Interviewer: The target is an NADPH-dependent FMN reductase-like domain-containing protein: MERTNNQPVYVVAICGSLRKGSSTHAALQIALAAAKEAGAEVELLELGEYELVFQGSVANESDYPPGVFKLREKVKRAQGILLGSPEYHGSFSGVLKSALDLMGFDEFENKVIGLIGVSGGRMGATNALSMLRTVGTALHAWVVPKDASIPNSSQAFDAEGNLRDPELAARVKAVGKQVTEFAALRNST

The starting nanobody is: DVQLVESGGGLVQAGGSLRLSCAASGFTVGDYSMYWGRQAPGKGREWVSFITWEDDFIAYASSVKGRFTISRDNAKNTLYLQMNNLKPEDTALYYCAKVDTSRGRIVISWGQGTQVTVSS

Predicted complex (target, then binder):
């Protein structure tokens, strides 16, 4: 006998670049659009809008700026999280790591994470993706097997923000869809 | 009518093998992401393995990696789980599921399952 249920899913993307018009932002929008088409409620979190400070910069936990608590609340509410970053110096961005340091098991444990990396170089963002996978695992999240590495990022997107390479676009979309599917599976049955 | 019917379970001694089948009707197995899950007595449900339809990407839970293999036969419209080197902790009700993300919502359909019991 077959059983069926609907599972509402909220997927947030955390953009690891503050640069206006970044390739990271464009890539995350493609993945979020795919998550939305798969049935998720979606939101992109622009880290610059939260006025964050470094972890440990205050005397008491309650002294963090309101943006820290707003970021934590959004991530805690999500079932799926997309982490996007440029590759800087063989790793992901410091701005993304600083935001991740402000959060912990309360926000990430048992969550589903998808990873997207961009690089200006031909080799792509493979190292950044590997380091982000380690962070996700350390936070007791489940990092989906599919990730996306976008090489030559300054030429990878058209004027409308779409990826020029259709196979790469499909891979980025698949990350968004896979996060949505896994998040739904974890909330069902 | 979407139906998923699991079979191939049974009693097996530790170290043994079983092959589970999930016969699908009312849809084409190759058009959807499919997965195997299990539920042991007194425990929550856990995922075991899945296969995505777009790129045939396959993943396994760490507890079964290297011992279990998911596959599908589109001509028979059937999903399989080959289970080798079975352990008593693999004892559970095993079920398959279909994930449908079309039409702007997420619908998961699954069968009633097939019991696997591994004796020590």
């Amino acid at each position: 006998m077959e059983r069926t249920n609907n599972q509402p899913v909220y997927v947030v993307a955390i953009c690891g670049s503050l640069r206006k018009g970044s390739s990271t932002h464009a890539a995350l929008q493609i993945a979020l659009a795919a998550a939305k088409e798969a049935g998720a409620e979606v939101e992109l979190l622009e880290l610059g809008e939260y006025e964050l400070v470094f972890q440990g910069s205050v005397a008491n936990e309650s002294d963090y700026p309101p943006g820290v608590f707003k970021l934590r609340e959004k991530v805690k509410r999500a079932q799926g999280i997309l982490l996007g970053s440029p590759e800087y110096h063989g790793s992901f961005s410091g701005v993304l790591k600083s935001a991740l340091d402000l959060m912990g098991f309360d926000e990430f444990e048992n969550k589903v994470i998808g990873l997207i990396g961009v690089s200006g170089g031909r080799m792509g963002a493979t190292n950044a993706l590997s380091m982000l996978r380690t962070v996700g695992t350390a936070l007791h999240a489940w990092v989906v097997p599919k990730d996306a590495s976008i090489p030559n990022s300054s030429q990878a997107f058209d004027a409308e923000g779409n990826l020029r390479d259709p196979e790469l676009a499909a891979r980025v979309k698949a990350v968004g869809k896979q996060v949505t599917e896994f998040a739904a599976l974890r909330n069902s049955t | 009518d979407v139906q998923l019917v699991e079979s191939g379970g049974g009693l097996v001694q530790a170290g043994g093998s079983l092959r589970l089948s999930c016969a699908a009707s009312g849809f084409t197995v190759g058009d959807y992401s499919m997965y195997w899950g299990r539920q042991a007595p007194g425990k929550g449900r856990e995922w075991v393995s899945f296969i995505t339809w777009e790129d045939d990407f396959i993943a396994y839970a760490s507890s079964v990696k290297g011992r279990f293999t998911i596959s599908r036969d589109n001509a028979k419209n059937t999903l399989y789980l080959q289970m080798n080197n079975l352990k008593p902790e693999d004892t559970a009700l095993y079920y398959c599921a279909k994930v449908d993300t079309s039409r702007g919502r997420i619908v998961i359909s699954w069968g009633q399952g097939t019991q696997v019991t591994v004796s020590s």

All structures and binding outcomes here are computed predictions, not measurements.

Numbering sequentially along each chain, the binder's R105, in CDR3, grazes target N6, A38 and G39. Is R105Q an improvement or a regression?

Designer: Neither; predicted binding is on par, so the start remains the baseline. Glutamine brushes the same residues, suggesting that arginine's charge is dispensable.

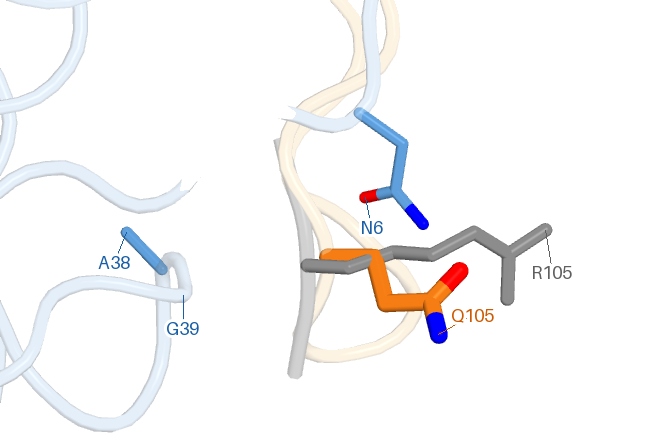
R105Q beside target N6, A38 and G39, with the old side chain gray, the new one orange and target residues blue. The close-ups each come from a single predicted structure, whose polar contacts are dashed; a bond that most other predictions lack is treated as absent in the text.

Interviewer: S109, in CDR3, rests against target E2. Does S109K affect binding?

Designer: It seems to: predicted binding weakens. No reliable pose emerges, so the cause is unclear, but a nearby glutamate evidently doesn't guarantee that lysine helps.

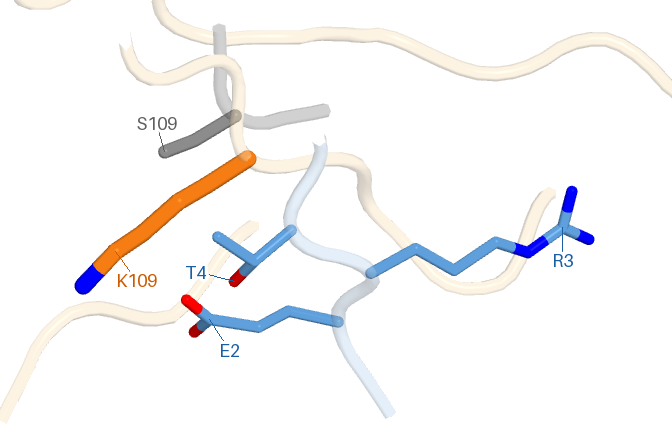
S109K beside target E2, R3 and T4.

Interviewer: V99, in CDR3, packs against E181 and L185 on a target helix. What is your verdict on V99Y?

Designer: Very unfavourable; predicted binding drops sharply. The mutant can't be placed confidently, but the ring is probably too bulky here.

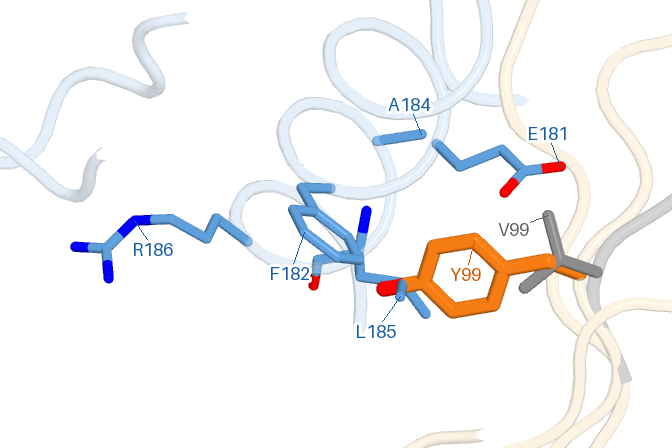
V99Y laid onto the earlier design's pose, near target E181 and L185.

Interviewer: I106, in CDR3, nestles among target V9, G39, T180 and A184. Does I106L retain, exceed or fall short of the baseline's binding?

Designer: It falls far short in the prediction, with no dependable pose. Leucine is the same size but branches differently, so shape may be what matters.

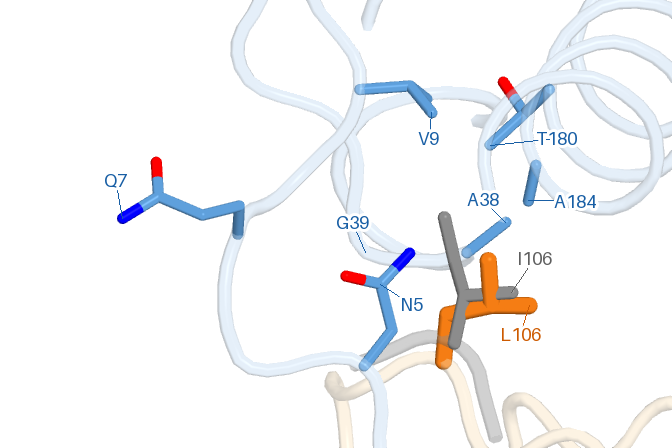
I106L among target V9, G39, T180 and A184.

Interviewer: I108, also in CDR3, contacts target A184 and L185. Is binding impaired by I108L?

Designer: No, it's predicted to hold. Leucine lies against target Q7 and makes a backbone hydrogen bond with N5, perhaps offsetting the lost helix contacts. The baseline keeps isoleucine.

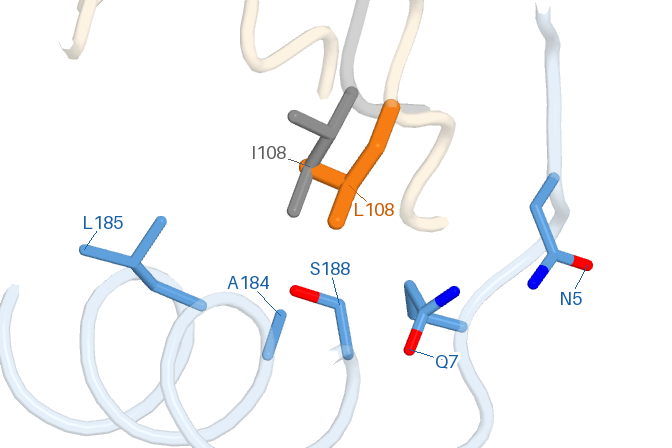
I108L with target N5, Q7, A184 and L185.

Interviewer: F57, in CDR2, leans on target P145. Is F57Y a step forward or back?

Designer: Neither; modelled binding is level, and phenylalanine stays. Tyrosine's ring meets the same proline, and its hydroxyl apparently adds little.

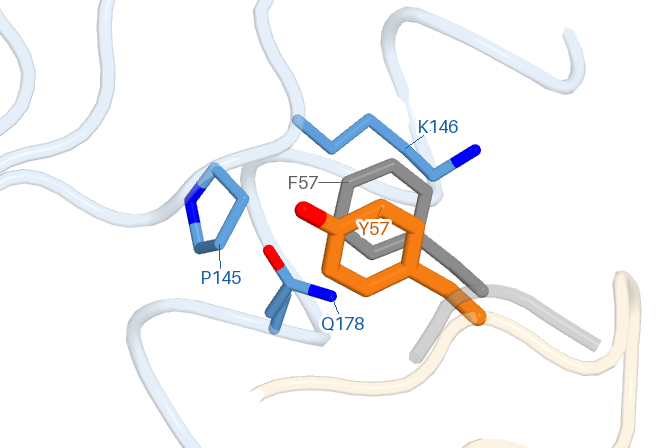
F57Y near target P145, K146 and Q178.

Interviewer: Back to the binder's V99, against target E181 and L185. Tell me whether V99I affects binding.

Designer: It seems to: predicted binding improves, and this mutant becomes the baseline. A slightly larger aliphatic group might fit better, but isoleucine only skims target E181 in this model, so the contacts don't explain the gain.

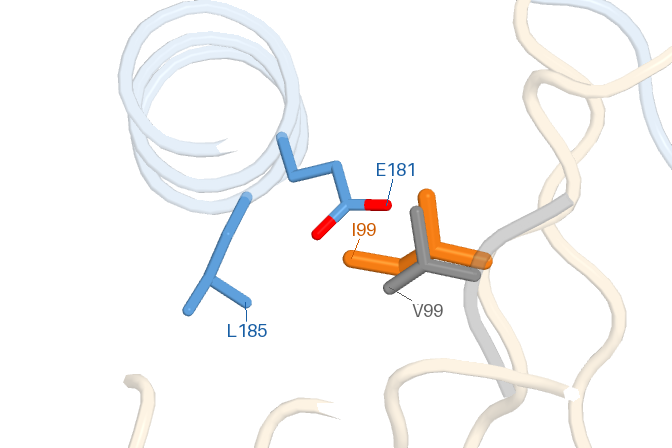
V99I beside target E181 and L185.

Interviewer: V107, in CDR3, lightly touches target T4. How would you judge V107T?

Designer: Neutral; computed binding is flat, so valine stays. Threonine sits more snugly against T4, and its similar shape may make the two interchangeable.

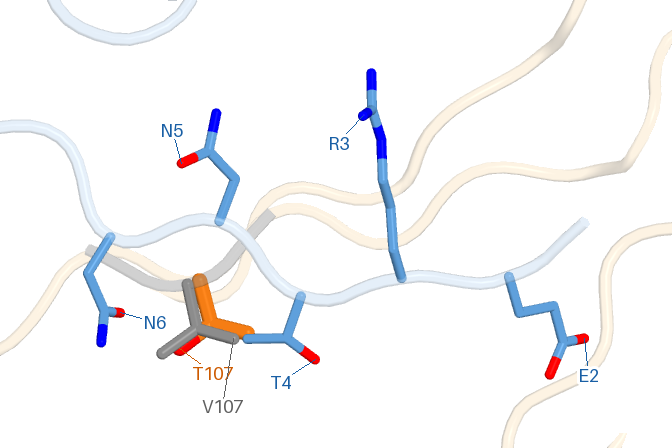
V107T alongside target residues E2 to N6.

Interviewer: The binder's R105 now just brushes target A38 and G39. Does R105L match, exceed or fall short of the baseline?

Designer: It is predicted to fall far short, without a trustworthy pose. Since glutamine is tolerated, a wholly nonpolar side chain may be the trouble, rather than the lost charge.

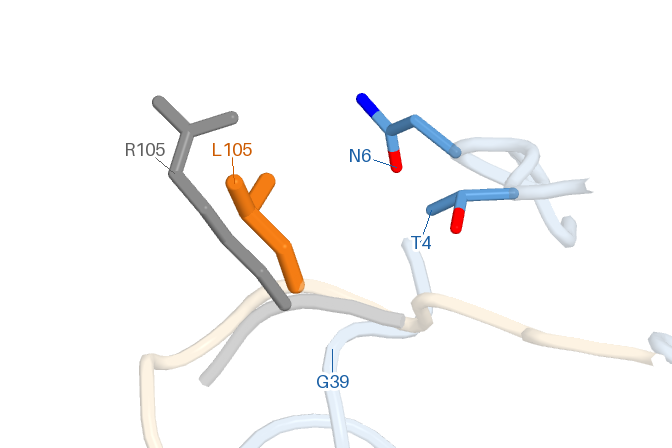
R105L near target T4, N6 and G39.

Interviewer: T101, in CDR3, sits against target A38. Does T101I impair binding?

Designer: Yes, severely, according to the prediction. The pose is uncertain; isoleucine may crowd the site, or threonine's hydroxyl may be needed.

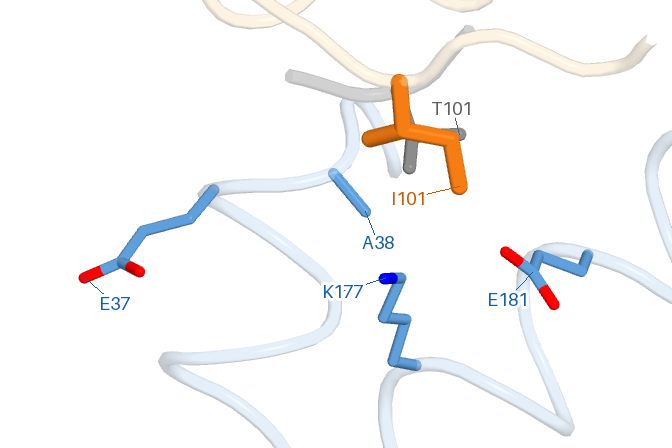
T101I among target E37, A38, K177 and E181.

Interviewer: E54, in CDR2, pairs with target K177 in the starting design but has no consistent contact in the baseline. Is E54D an improvement or a regression?

Designer: A large predicted improvement, and it joins V99I in the baseline. Aspartate hydrogen-bonds to target Q178. Binder W53 gains packing against target A174 and Q178, as does binder V2 against target E2, while binder D55 loses its salt bridge to target K146. The shorter acid may let CDR2 settle against the helix.

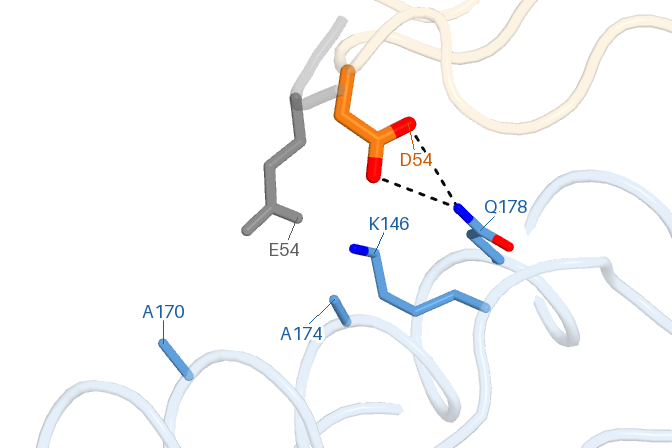
E54D with target K146, A174 and Q178.

Interviewer: F50, in CDR2, presses against target F182 and L185. Does F50V change binding?

Designer: It appears to: predicted binding weakens greatly. Valine keeps only the F182 contact. Binder Y35 loses its hydrogen bond to target S188, and binder W47 and W53 lose contact with target L185 and A174, respectively. Gains elsewhere, including binder D55's restored salt bridge, don't compensate. The ring probably anchors this hydrophobic patch.

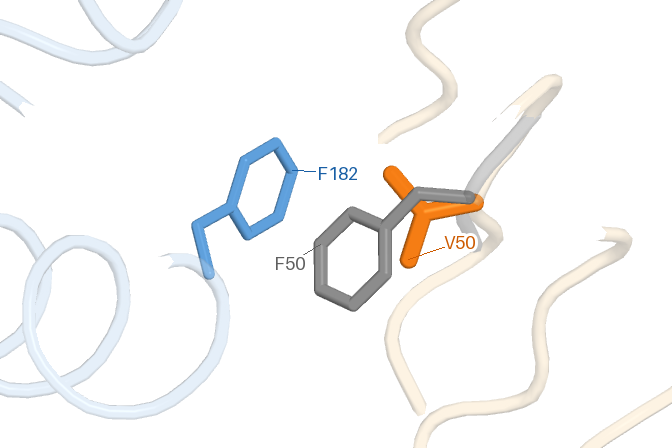
F50V beside target F182, with the old binder laid onto the new pose.

Interviewer: T52, in CDR2, scarcely reaches target Q178. What verdict does T52S get?

Designer: Favourable; predicted binding rises, and the swap enters the baseline. Serine's contact is just as faint, so it offers no explanation. Dropping a methyl group might ease the loop's fit.

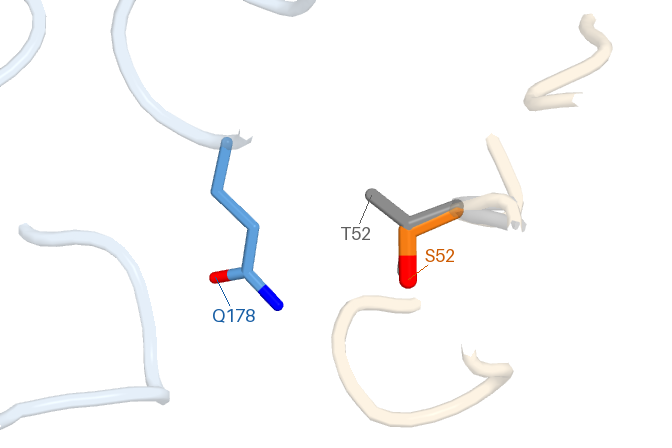
T52S beside target Q178.

Interviewer: The binder's R105 skims target N6, A38 and G39. Does R105Y retain the baseline's binding, exceed it or fall short?

Designer: It is expected to retain it, and arginine stays. Tyrosine grazes A38 and G39. Binder Y35 and S109 lose their hydrogen bonds to the target, and binder V107 its packing, at no evident cost. Like arginine and glutamine, and unlike leucine, tyrosine has a polar tip, which may be what counts.

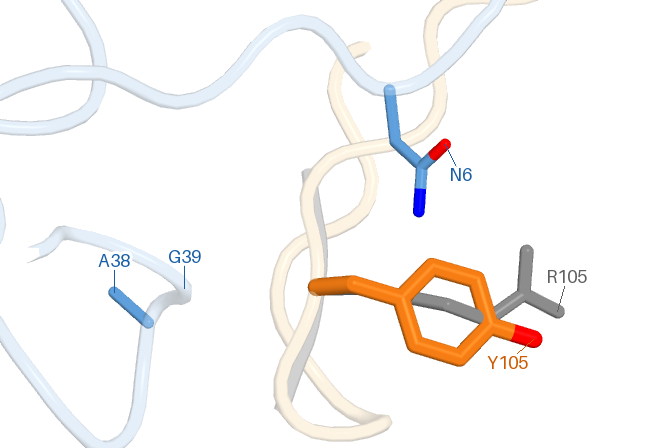
R105Y near target N6, A38 and G39.

Interviewer: The binder's S109 now both touches and hydrogen-bonds to target E2. Is binding impaired by S109H?

Designer: No, modelled binding is preserved, and the baseline is unchanged. Histidine keeps the packing without the hydrogen bond. Binder V107 shifts from target T4 to E2, and binder I108 gains a backbone hydrogen bond with target R3. That adjustment may accommodate histidine in a way unavailable to the longer, charged lysine.

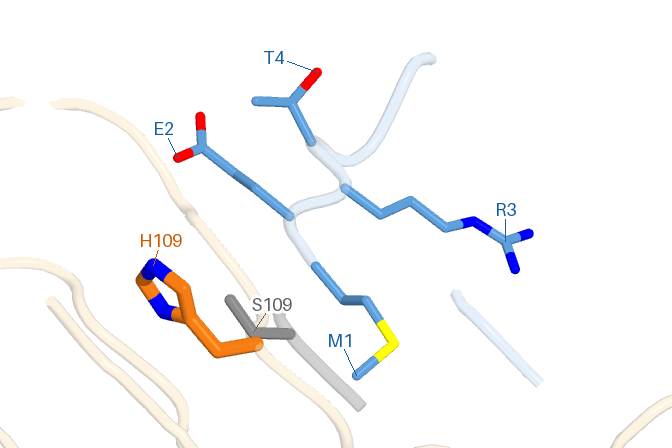
S109H alongside target M1, E2, R3 and T4.

Interviewer: The binder's I99 lies against target E181 and L185. Is I99N an improvement or a regression?

Designer: A large predicted regression. Asparagine only brushes E181, and binder Y35 loses its hydrogen bond to target S188. A polar amide is probably a poor partner for the target's L185.

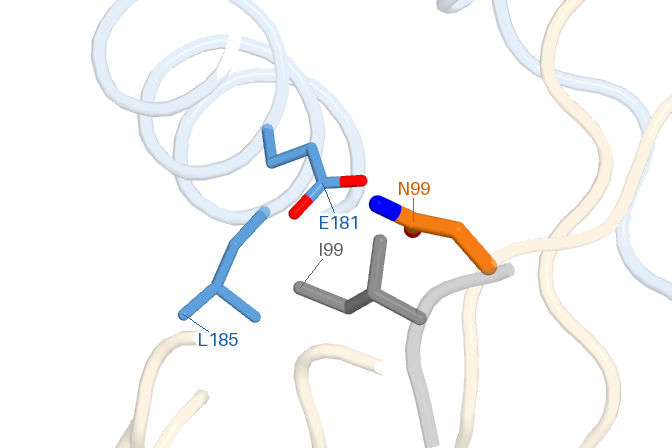
I99N beside target E181 and L185.

Interviewer: Which design comes out best overall?

Designer: V99I+E54D+T52S, which has a confidently modelled interface and is predicted to bind far better than the start: DVQLVESGGGLVQAGGSLRLSCAASGFTVGDYSMYWGRQAPGKGREWVSFISWDDDFIAYASSVKGRFTISRDNAKNTLYLQMNNLKPEDTALYYCAKIDTSRGRIVISWGQGTQVTVSS

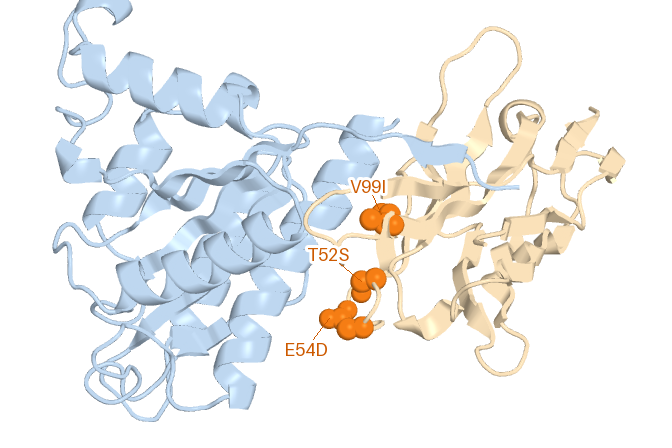
The final complex, with the target pale blue, the binder pale orange and the side chains that differ from the start as orange spheres.

Interviewer: What does this target want from a binder?

Designer: The predictions favour closely fitted hydrophobic side chains along the target helix carrying E181, F182, A184 and L185. On the binder, that means an aromatic ring at 50, supported by W47 and F57, and isoleucines at 99 and 106.

Around that core, they favour small polar residues: serine at 52, aspartate at 54 and threonine at 101. In the final model, binder D54 pairs with target K146 and hydrogen-bonds to Q178, while binder T101 hydrogen-bonds to target E181. Binder positions 107 to 109 follow the target's N-terminal stretch and accept some substitution, as does 105, apparently provided it keeps a polar group.

The predictions argue against shrinking 50 to valine, putting a bulky ring or an amide at 99, and using isoleucine at 101, leucine at 105 or 106, or lysine at 109.